The target is a flavodoxin-like domain-containing protein from Lentilactobacillus, and the sequence here may be one domain of it. Flavodoxin-like folds commonly bind a flavin cofactor.

Target sequence: MTDKTDVLVVYFSMTGNTKRAAEEIALKVKGDIVRLTPKVPYPDDYSKLSEVAKQQLDQHQLPELANDHIDLSPYNVVFIGYPAWWAQPSMLLHTFFKQEHFDGQEVIPFMTSVSSKVEESLPVVEKLLQGDVELLDGITANSNDQIDSFLKEEGLIR

The site considered here combines strand residues V7, V77, E106 and I108, helix residues E153 and E154, and several loops, which include D6, S73 to N76, D103 to Q105, G131 to E134, L136 and G155 to R158. It is rich in acidic side chains, with hydrophobic ones such as V77, L136 and L156 among them, and R158 is a lone positive charge at one end. The binder is a nanobody that meets its target through three loops, CDR1, CDR2 and CDR3. Numbering runs sequentially along each chain as shown.

Starting binder: QVQLQESGGGLVQPGGSLRLSCAASGRKFGNLPMGWFRQAPGKGREFVASISGLLGEIDYTDSVKGRFTISRDNAKNTMYLQMNNLKPEDTATYYCARGKKYALLTAESEYDHWGQGTQVTVSS

Modelled complex:
């Protein structure tokens, strides 16, 4: 069918949970995969990480990406993955949404969290998406079973 | 939001052919499935055909298999329904629609963007 991949998986991950989910999705949908990397790394210490992330959120600070331009034009479907920080995407994702051009893509968010579901983050994601882009249902991607169930029900795999 | 407009309907004799088009505006189709439904006078809207944008799958209702061919041209943002060997029972208003999920689905409720319809009349 689509030997050239039409699907991109973009993600940010600190502890590896979102990375694992992103890799499973990319494997299943035969998509390309890109990790978002902040120019200034977040601290490894949880307390310091939490403080920096909360400050960014409260002050609407857009941390810079270390990634160069990510060309979305070859892709029709973009999965966008993030850990749940205060039930929403980290401000690094806000930078990504602002910097990159969406033109006709369908976006499927996925989120890893001990307590939150992806639906809690959708209002923020919807607000960040501008122009010719469509936000689809997302994945609370804590397990391979949740990922597989979503991909089958959505019709992205057989 | 995508807006859909059908064209190509008309009056045709039994055994004849028509080609319906569904043009999208305001937004591209994307990879979501597109479908054709039809509604005869006094009846509900019924599934005719669907085509996947992503997986390349096609489905038809039994009564049109072998006579109708669905296709899509994403570069032109247009879907087509080639209707051959038309019968009086094919007389209906034909609607194009876009699905909510990537799976091929036959239920009307699984489609969330609809055209205004085009009339096909097969004279007996």
């Amino acid at each position: 069918m689509t030997d050239k991949t039409d699907v991109l998986v973009v993600y940010f991950s600190m502890t590896g949970n979102t990375k694992r989910a992103a890799e499973e999705i990319a494997l299943k949908v035969k998509g390309d995969i890109v990790r978002l990397t902040p120019k200034v790394p977040y601290p490894d210490d949880y307390s310091k990480l939490s403080e920096v992330a909360k400050q960014q959120l409260d002050q609407h600070q857009l941390p810079e990406l270390a990634n160069d331009h990510i060309d979305l034009s070859p892709y029709n479907v973009v999965f966008i993955g993030y850990p749940a920080w205060w039930a929403q995407p980290s401000m690094l994702l806000h930078t990504f949404f602002k910097q990159e051009h969406f033109d006709g893509q369908e976006v499927i968010p996925f989120m890893t969290s001990v307590s939150s579901k992806v639906e809690e983050s959708l209002p923020v994601v919807e607000k960040l998406l501008q122009g010719d882009v469509e936000l689809l249902d997302g994945i609370t991607a804590n397990s391979n079973d949740q990922i597989d169930s979503f991909l089958k029900e959505e019709g992205l795999i057989r | 939001q995508v807006q859909l407009q059908e064209s190509g309907g008309g009056l045709v004799q039994p055994g004849g052919s028509l080609r319906l088009s569904c043009a999208a505006s305001g937004r591209k189709f994307g990879n979501l499935p597109m479908g054709w439904f039809r509604q005869a006078p006094g009846k509900g809207r019924e599934f005719v055909a669907s085509i996947s944008g992503l997986l390349g799958e096609i489905d038809y209702t039994d009564s049109v298999k072998g006579r109708f061919t669905i296709s899509r041209d994403n570069a032109k943002n247009t879907m087509y329904l080639q209707m051959n060997n038309l019968k009086p029972e094919d007389t209906a208003t034909y609607y194009c629609a876009r699905g909510k999920k990537y799976a091929l689905l036959t239920a009307e409720s699984e489609y969330d963007h609809w055209g205004q319809g085009t009339q096909v009349t097969v004279s007996s």

Structures and verdicts alike come from computation; nobody has measured binding here. Each step is compared with the baseline, meaning the best design so far.

The first step makes two substitutions in CDR1, K to R at position 28 and P to A at position 33. The starting binder has no reliable modelled placement on the target, so the old contacts of K28 and P33 cannot be named. Looked at the K28R and P33A pair today. Predicted call: strongly enhances binding. The pair becomes the baseline. Neither R28 nor A33 holds a steady contact with the target in the new model, so the contacts do not explain the gain, and the two changes cannot be separated.

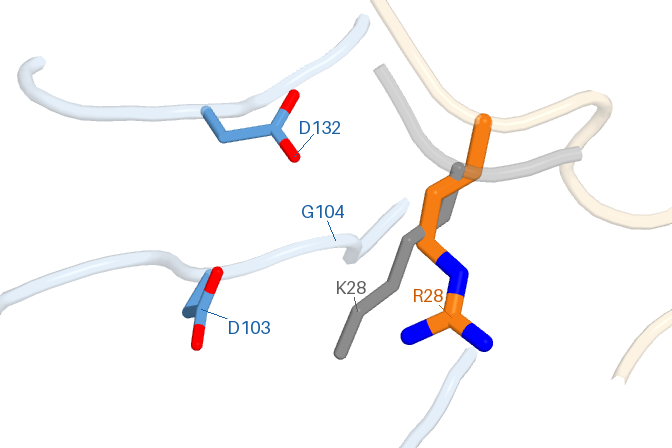
K28R on the binder, with D103, G104 and D132 of the target; the old side chain is gray, the new one orange and the target's residues blue. These views use one predicted model apiece and draw its polar contacts as dashes; some don't hold up in repeat predictions, and the text doesn't count them.

Next is K to A at position 101, in CDR3. In the baseline, K101 forms a salt bridge with the target's E153 and rests against E154. If K101A is made, the binder is predicted to bind the target far worse. The baseline stays. The model with A101 gives no dependable placement, so no new contacts can be read. The likely reason is charge: alanine is short and neutral, and it cannot answer the two glutamates.

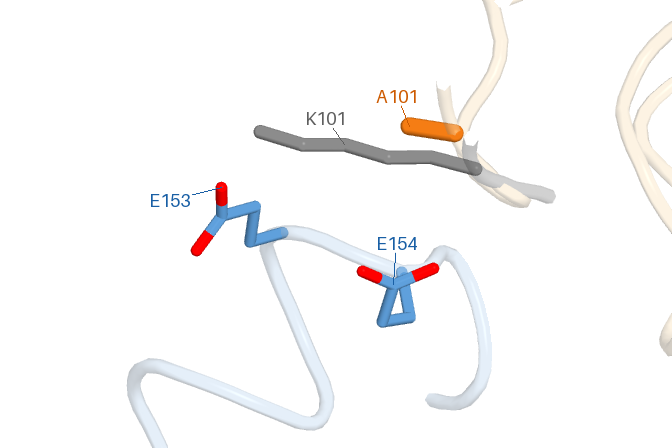
K101A on the binder, with E153 and E154 of the target.

The following step is Y to L at position 102, also in CDR3. Y102 sits against V77, E106, L136, E154, G155 and L156 of the target, hydrogen-bonds to E106, and pairs backbone to backbone with E154. Y102L renders the binder neither more nor less potent at binding the target, by prediction, so the baseline stays. L102 still covers E106, L136, E154 and L156, and its backbone still bonds to E154. Leucine is large and hydrophobic, which probably lets it stand in for much of the tyrosine. Elsewhere R28 gains a salt bridge with D132, and N31 touches N76 and E106, while L54 loses L156.

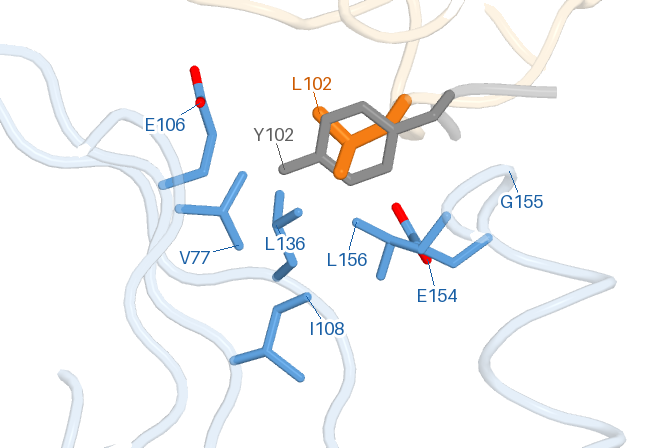
Y102L on the binder, with V77, E106, I108, L136, E154, G155 and L156 of the target.

Now L to T at position 32, in CDR1. L32 lies against the target's L136. The binder is changed by L32T. What follows for binding is a predicted impairment, and the baseline stays. T32 makes only slight contact with E106 and L136, and R27 loses its salt bridge with E134. Threonine is smaller and more polar than leucine, so it probably offers L136 a poorer hydrophobic partner.

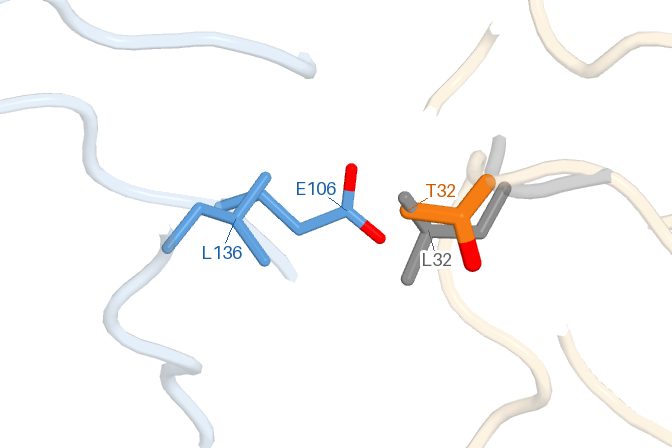
L32T on the binder, with E106 and L136 of the target.

Two substitutions come together in the next step: R to H at position 27 in CDR1 and R to Y at position 98 in CDR3. R27 forms salt bridges with D132 and E134 of the target, touches V133, and reaches that residue's backbone with a side-chain hydrogen bond. R98 forms a salt bridge with E134. Looked at the R27H and R98Y pair today. Predicted call: reduces binding. The baseline stays. H27 keeps a hydrogen bond to D132 and rests against it, while Y98 only grazes E106. R28 gains a hydrogen bond to the backbone of Y75 and contact with N76, and the backbone of Q1 bonds to D132. The likely cost is the loss of positive charge facing D132 and E134, though the pair does not show which change matters more.

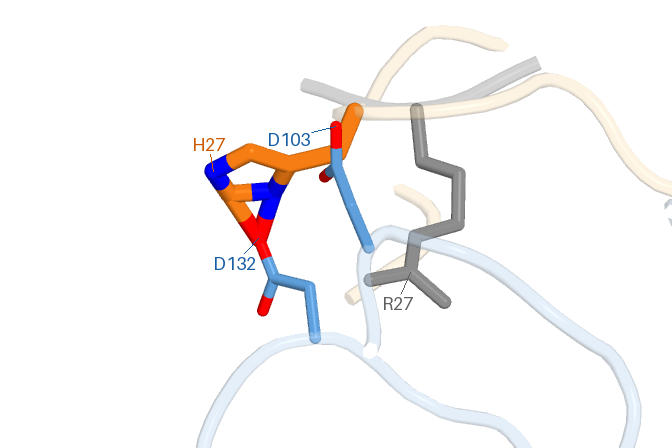
R27H on the binder, with D103 and D132 of the target; the old binder is laid onto the new pose.

The next step is L to R at position 54, in CDR2. L54 touches the target's L156. If L54R is made, the binder is predicted to bind the target far better. It becomes the baseline, now carrying R28, A33 and R54. R54 gives up L156 and forms a salt bridge with D6, and its neighbor L55 gains contact with G155. The new pairing of opposite charges is the likely reason.

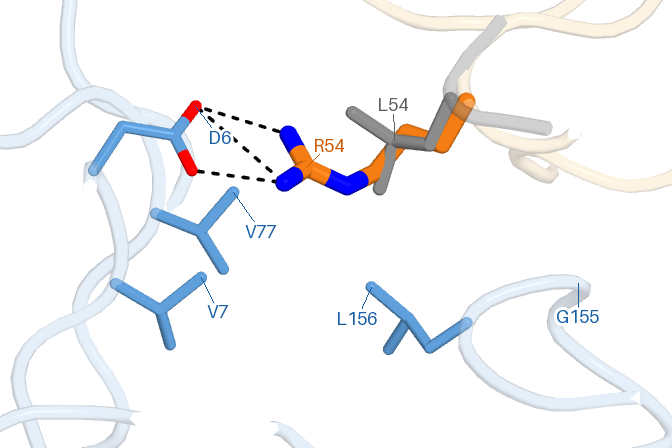
L54R on the binder, with D6, V7, V77, G155 and L156 of the target.

Then comes N to E at position 31, in CDR1. The backbone of N31 hydrogen-bonds to the target's E106. N31E renders the binder neither more nor less potent at binding the target, by prediction, and the baseline stays. E31 keeps that backbone bond and gains contact with N76, but its negative charge now lies close to D6. Y102 also reaches V77, while the binder's D112 comes near E134, another pair of like charges. Perhaps the added contact and the repulsion roughly cancel.

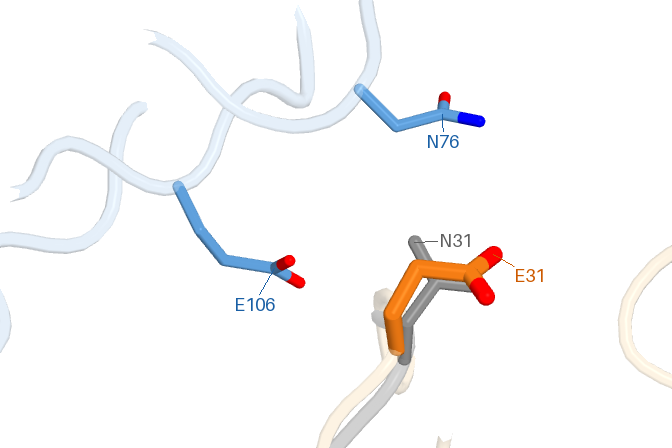
N31E on the binder, with N76 and E106 of the target.

The next step pairs L to I at position 55, in CDR2, with Y to F at position 102, in CDR3. L55 covers G155, I157 and R158 of the target, and its backbone bonds to R158. Y102 hydrogen-bonds to E106, lies against E106, L136, E154, G155 and L156, and pairs backbone to backbone with E154. The binder is changed by L55I and Y102F. What follows for binding is a predicted impairment, so the baseline stays. I55 keeps only R158. F102 keeps its hydrophobic contacts and its backbone pairing, and adds V77, but it has no hydroxyl and loses the hydrogen bond to E106. Either loss could contribute, and the pair does not tell them apart.

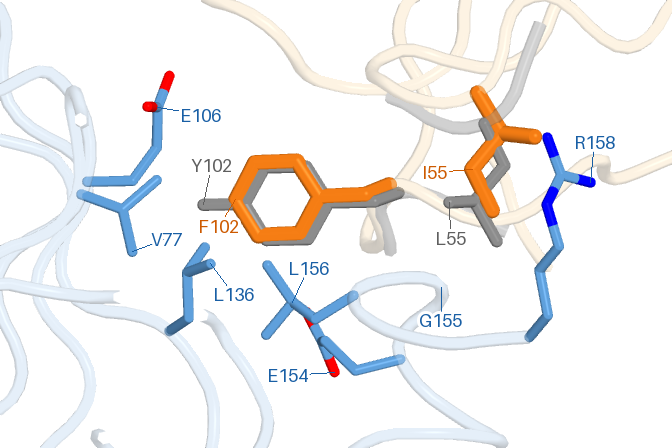
Y102F and L55I on the binder, with V77, E106, L136, E154, G155, L156 and R158 of the target.

Another pair follows: R to Y at position 28 and R to Y at position 98. The R28 side chain touches the target's G104 and hydrogen-bonds to its backbone, and R98 forms a salt bridge with E134. Looked at the R28Y and R98Y pair today. Predicted call: strongly reduces binding. The baseline stays. Y28 spreads over G104, D132, V133 and E134, yet Y98 makes only faint contact with E106, and R27 loses its bond to the backbone of V133. Two positive charges are gone from an acidic region, which is the probable cost, even with the wider contact at position 28.

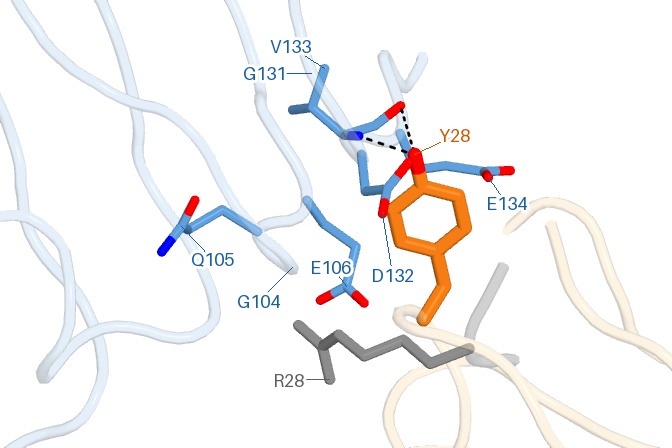
R28Y on the binder, with G104, Q105, E106, G131, D132, V133 and E134 of the target.

At position 103, in CDR3, the substitution is A to G. A103 pairs backbone to backbone with the target's E154. If A103G is made, the binder is predicted to bind the target worse, and the baseline stays. G103 keeps the same backbone pairing, and Y102 even gains V77, so the contacts do not explain the loss. Glycine's greater flexibility may loosen the loop.

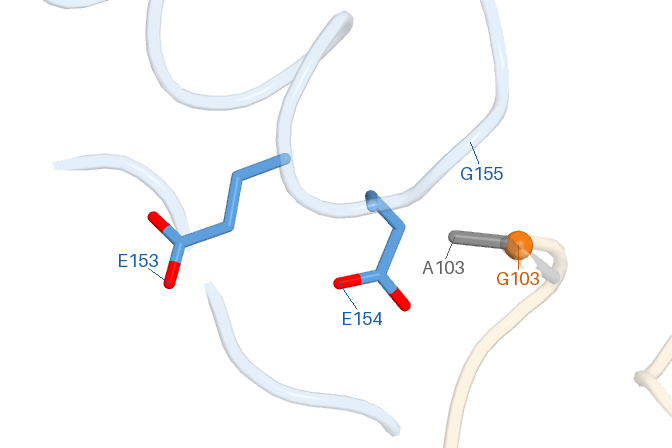
A103G on the binder, with E153, E154 and G155 of the target.

The same position is then changed from A to T. The baseline residue is again A103, with its backbone pairing to E154. A103T renders the binder far less potent at binding the target, by prediction, and the baseline stays. T103 keeps the pairing too. R28 gains a hydrogen bond to N76, R98 touches E134 and K101 forms a salt bridge with E154, while L55 loses I157. These changes do not account for so large a drop; threonine's extra bulk may fit poorly here.

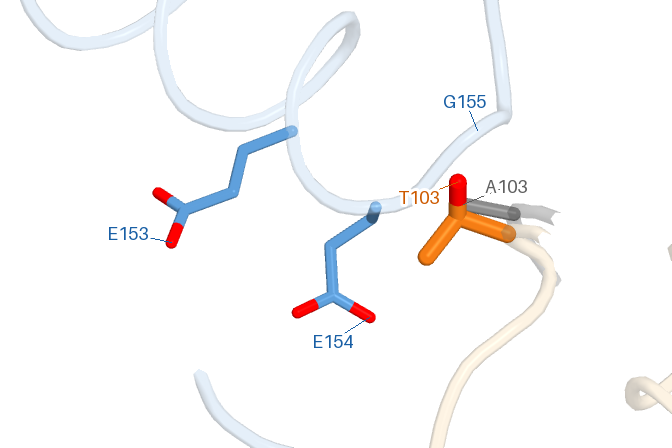
A103T on the binder, with E153, E154 and G155 of the target.

Position 101 returns with K to N. K101 forms a salt bridge with the target's E153 and lies along E154. The binder is changed by K101N. What follows for binding is a predicted impairment, and the baseline stays. N101 hydrogen-bonds to E154 and still touches it, but the salt bridge with E153 is gone. L32 gains E106, and Y102 gains V77 but loses its side-chain contact with E154. Asparagine is polar but uncharged, so it probably replaces only part of what lysine offers.

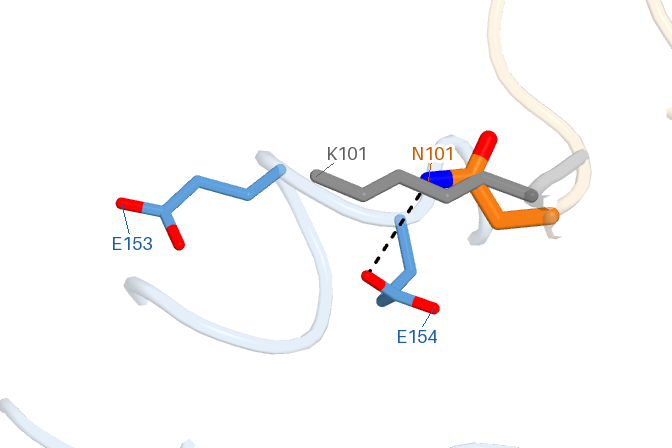
K101N on the binder, with E153 and E154 of the target.

Position 31 also returns, with N to T. The backbone of N31 hydrogen-bonds to the target's E106. Looked at N31T today. Predicted call: enhances binding. It becomes the baseline, joining R28, A33 and R54. T31 keeps the backbone bond, adds a side-chain hydrogen bond to E106 and touches N76. L32 now meets E106, R98 meets E134 and Y102 meets V77. The extra hydrogen bond, made without bringing a negative charge near D6, is a likely reason.

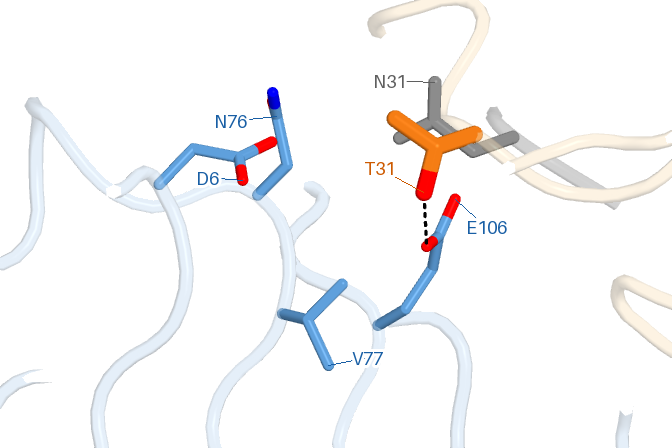
N31T on the binder, with D6, N76, V77 and E106 of the target.

The next substitution is F to L at position 29, in CDR1. F29 has no steady contact with the target. If F29L is made, the binder is predicted to bind the target equally well, and the baseline stays. L29 has no steady contact either. Both side chains are hydrophobic, which fits the lack of change.

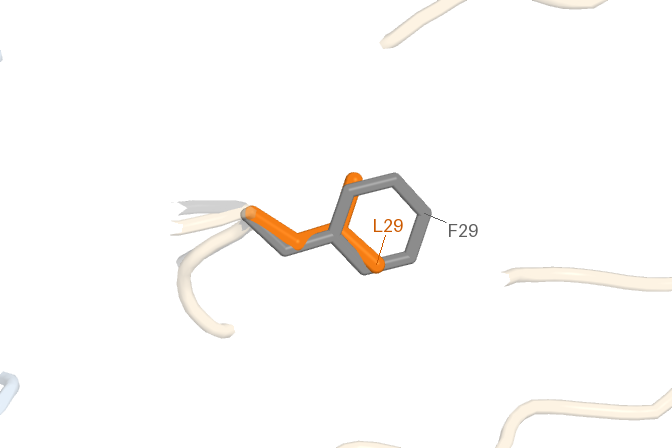
F29L on the binder, with no target residue close enough to be drawn.

Position 102 is changed once more, from Y to V. Y102 covers V77, E106, L136, E154, G155 and L156 of the target, hydrogen-bonds to E106 and pairs backbone to backbone with E154. Y102V renders the binder far less potent at binding the target, by prediction, and the baseline stays. The model gives V102 no dependable placement. Valine is hydrophobic but much smaller than tyrosine or leucine, so it probably leaves too much of this surface uncovered.

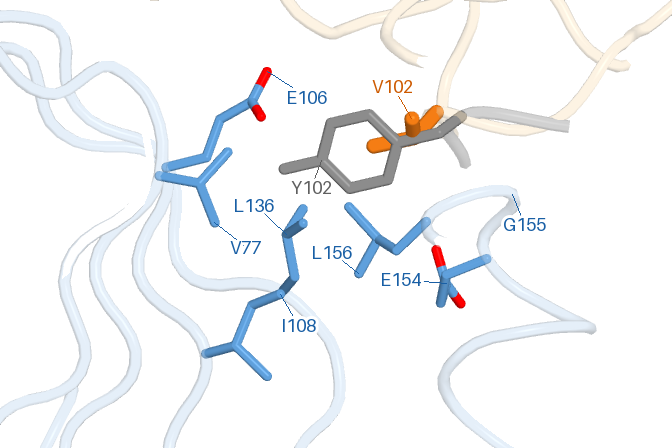
Y102V on the binder, with V77, E106, I108, L136, E154, G155 and L156 of the target.

The best design overall is therefore the one carrying K28R, N31T, P33A and L54R, predicted to bind far better than the start and now with a confident modelled interface.

Final binder: QVQLQESGGGLVQPGGSLRLSCAASGRRFGTLAMGWFRQAPGKGREFVASISGRLGEIDYTDSVKGRFTISRDNAKNTMYLQMNNLKPEDTATYYCARGKKYALLTAESEYDHWGQGTQVTVSS

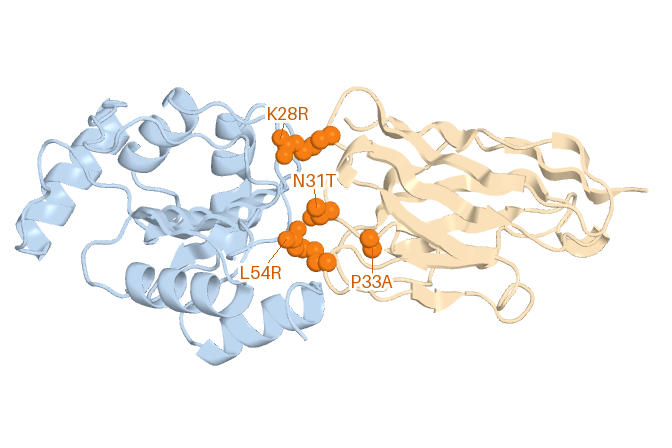
The whole final complex, with the target in pale blue, the binder in pale orange and the side chains that differ from the start as orange spheres.

What the predictions favor on this target is positive charge at its acidic patches and a large hydrophobic residue between them. At position 101 they favor lysine beside E153 and E154; asparagine is predicted to be worse and alanine much worse. At position 54, arginine facing D6 is strongly preferred to leucine. Arginines at 27, 28 and 98 suit the region around G104, D132 and E134, but their replacements were only tried in pairs, so the share of each is open. E57, never varied, forms a salt bridge with R158 in the final model.

Position 102 wants size: tyrosine and leucine are predicted to be about equal, and valine fails badly. Phenylalanine there remains unsettled, because it came together with the change at 55, where leucine is the safer choice. Position 32 favors leucine over threonine against L136. Position 31 favors threonine, which bonds to E106, while glutamate brings no gain. Position 103 favors alanine over both glycine and threonine, for reasons the contacts do not show. Above all, avoid removing positive charge near the target's acidic residues or shrinking the side chain at 102.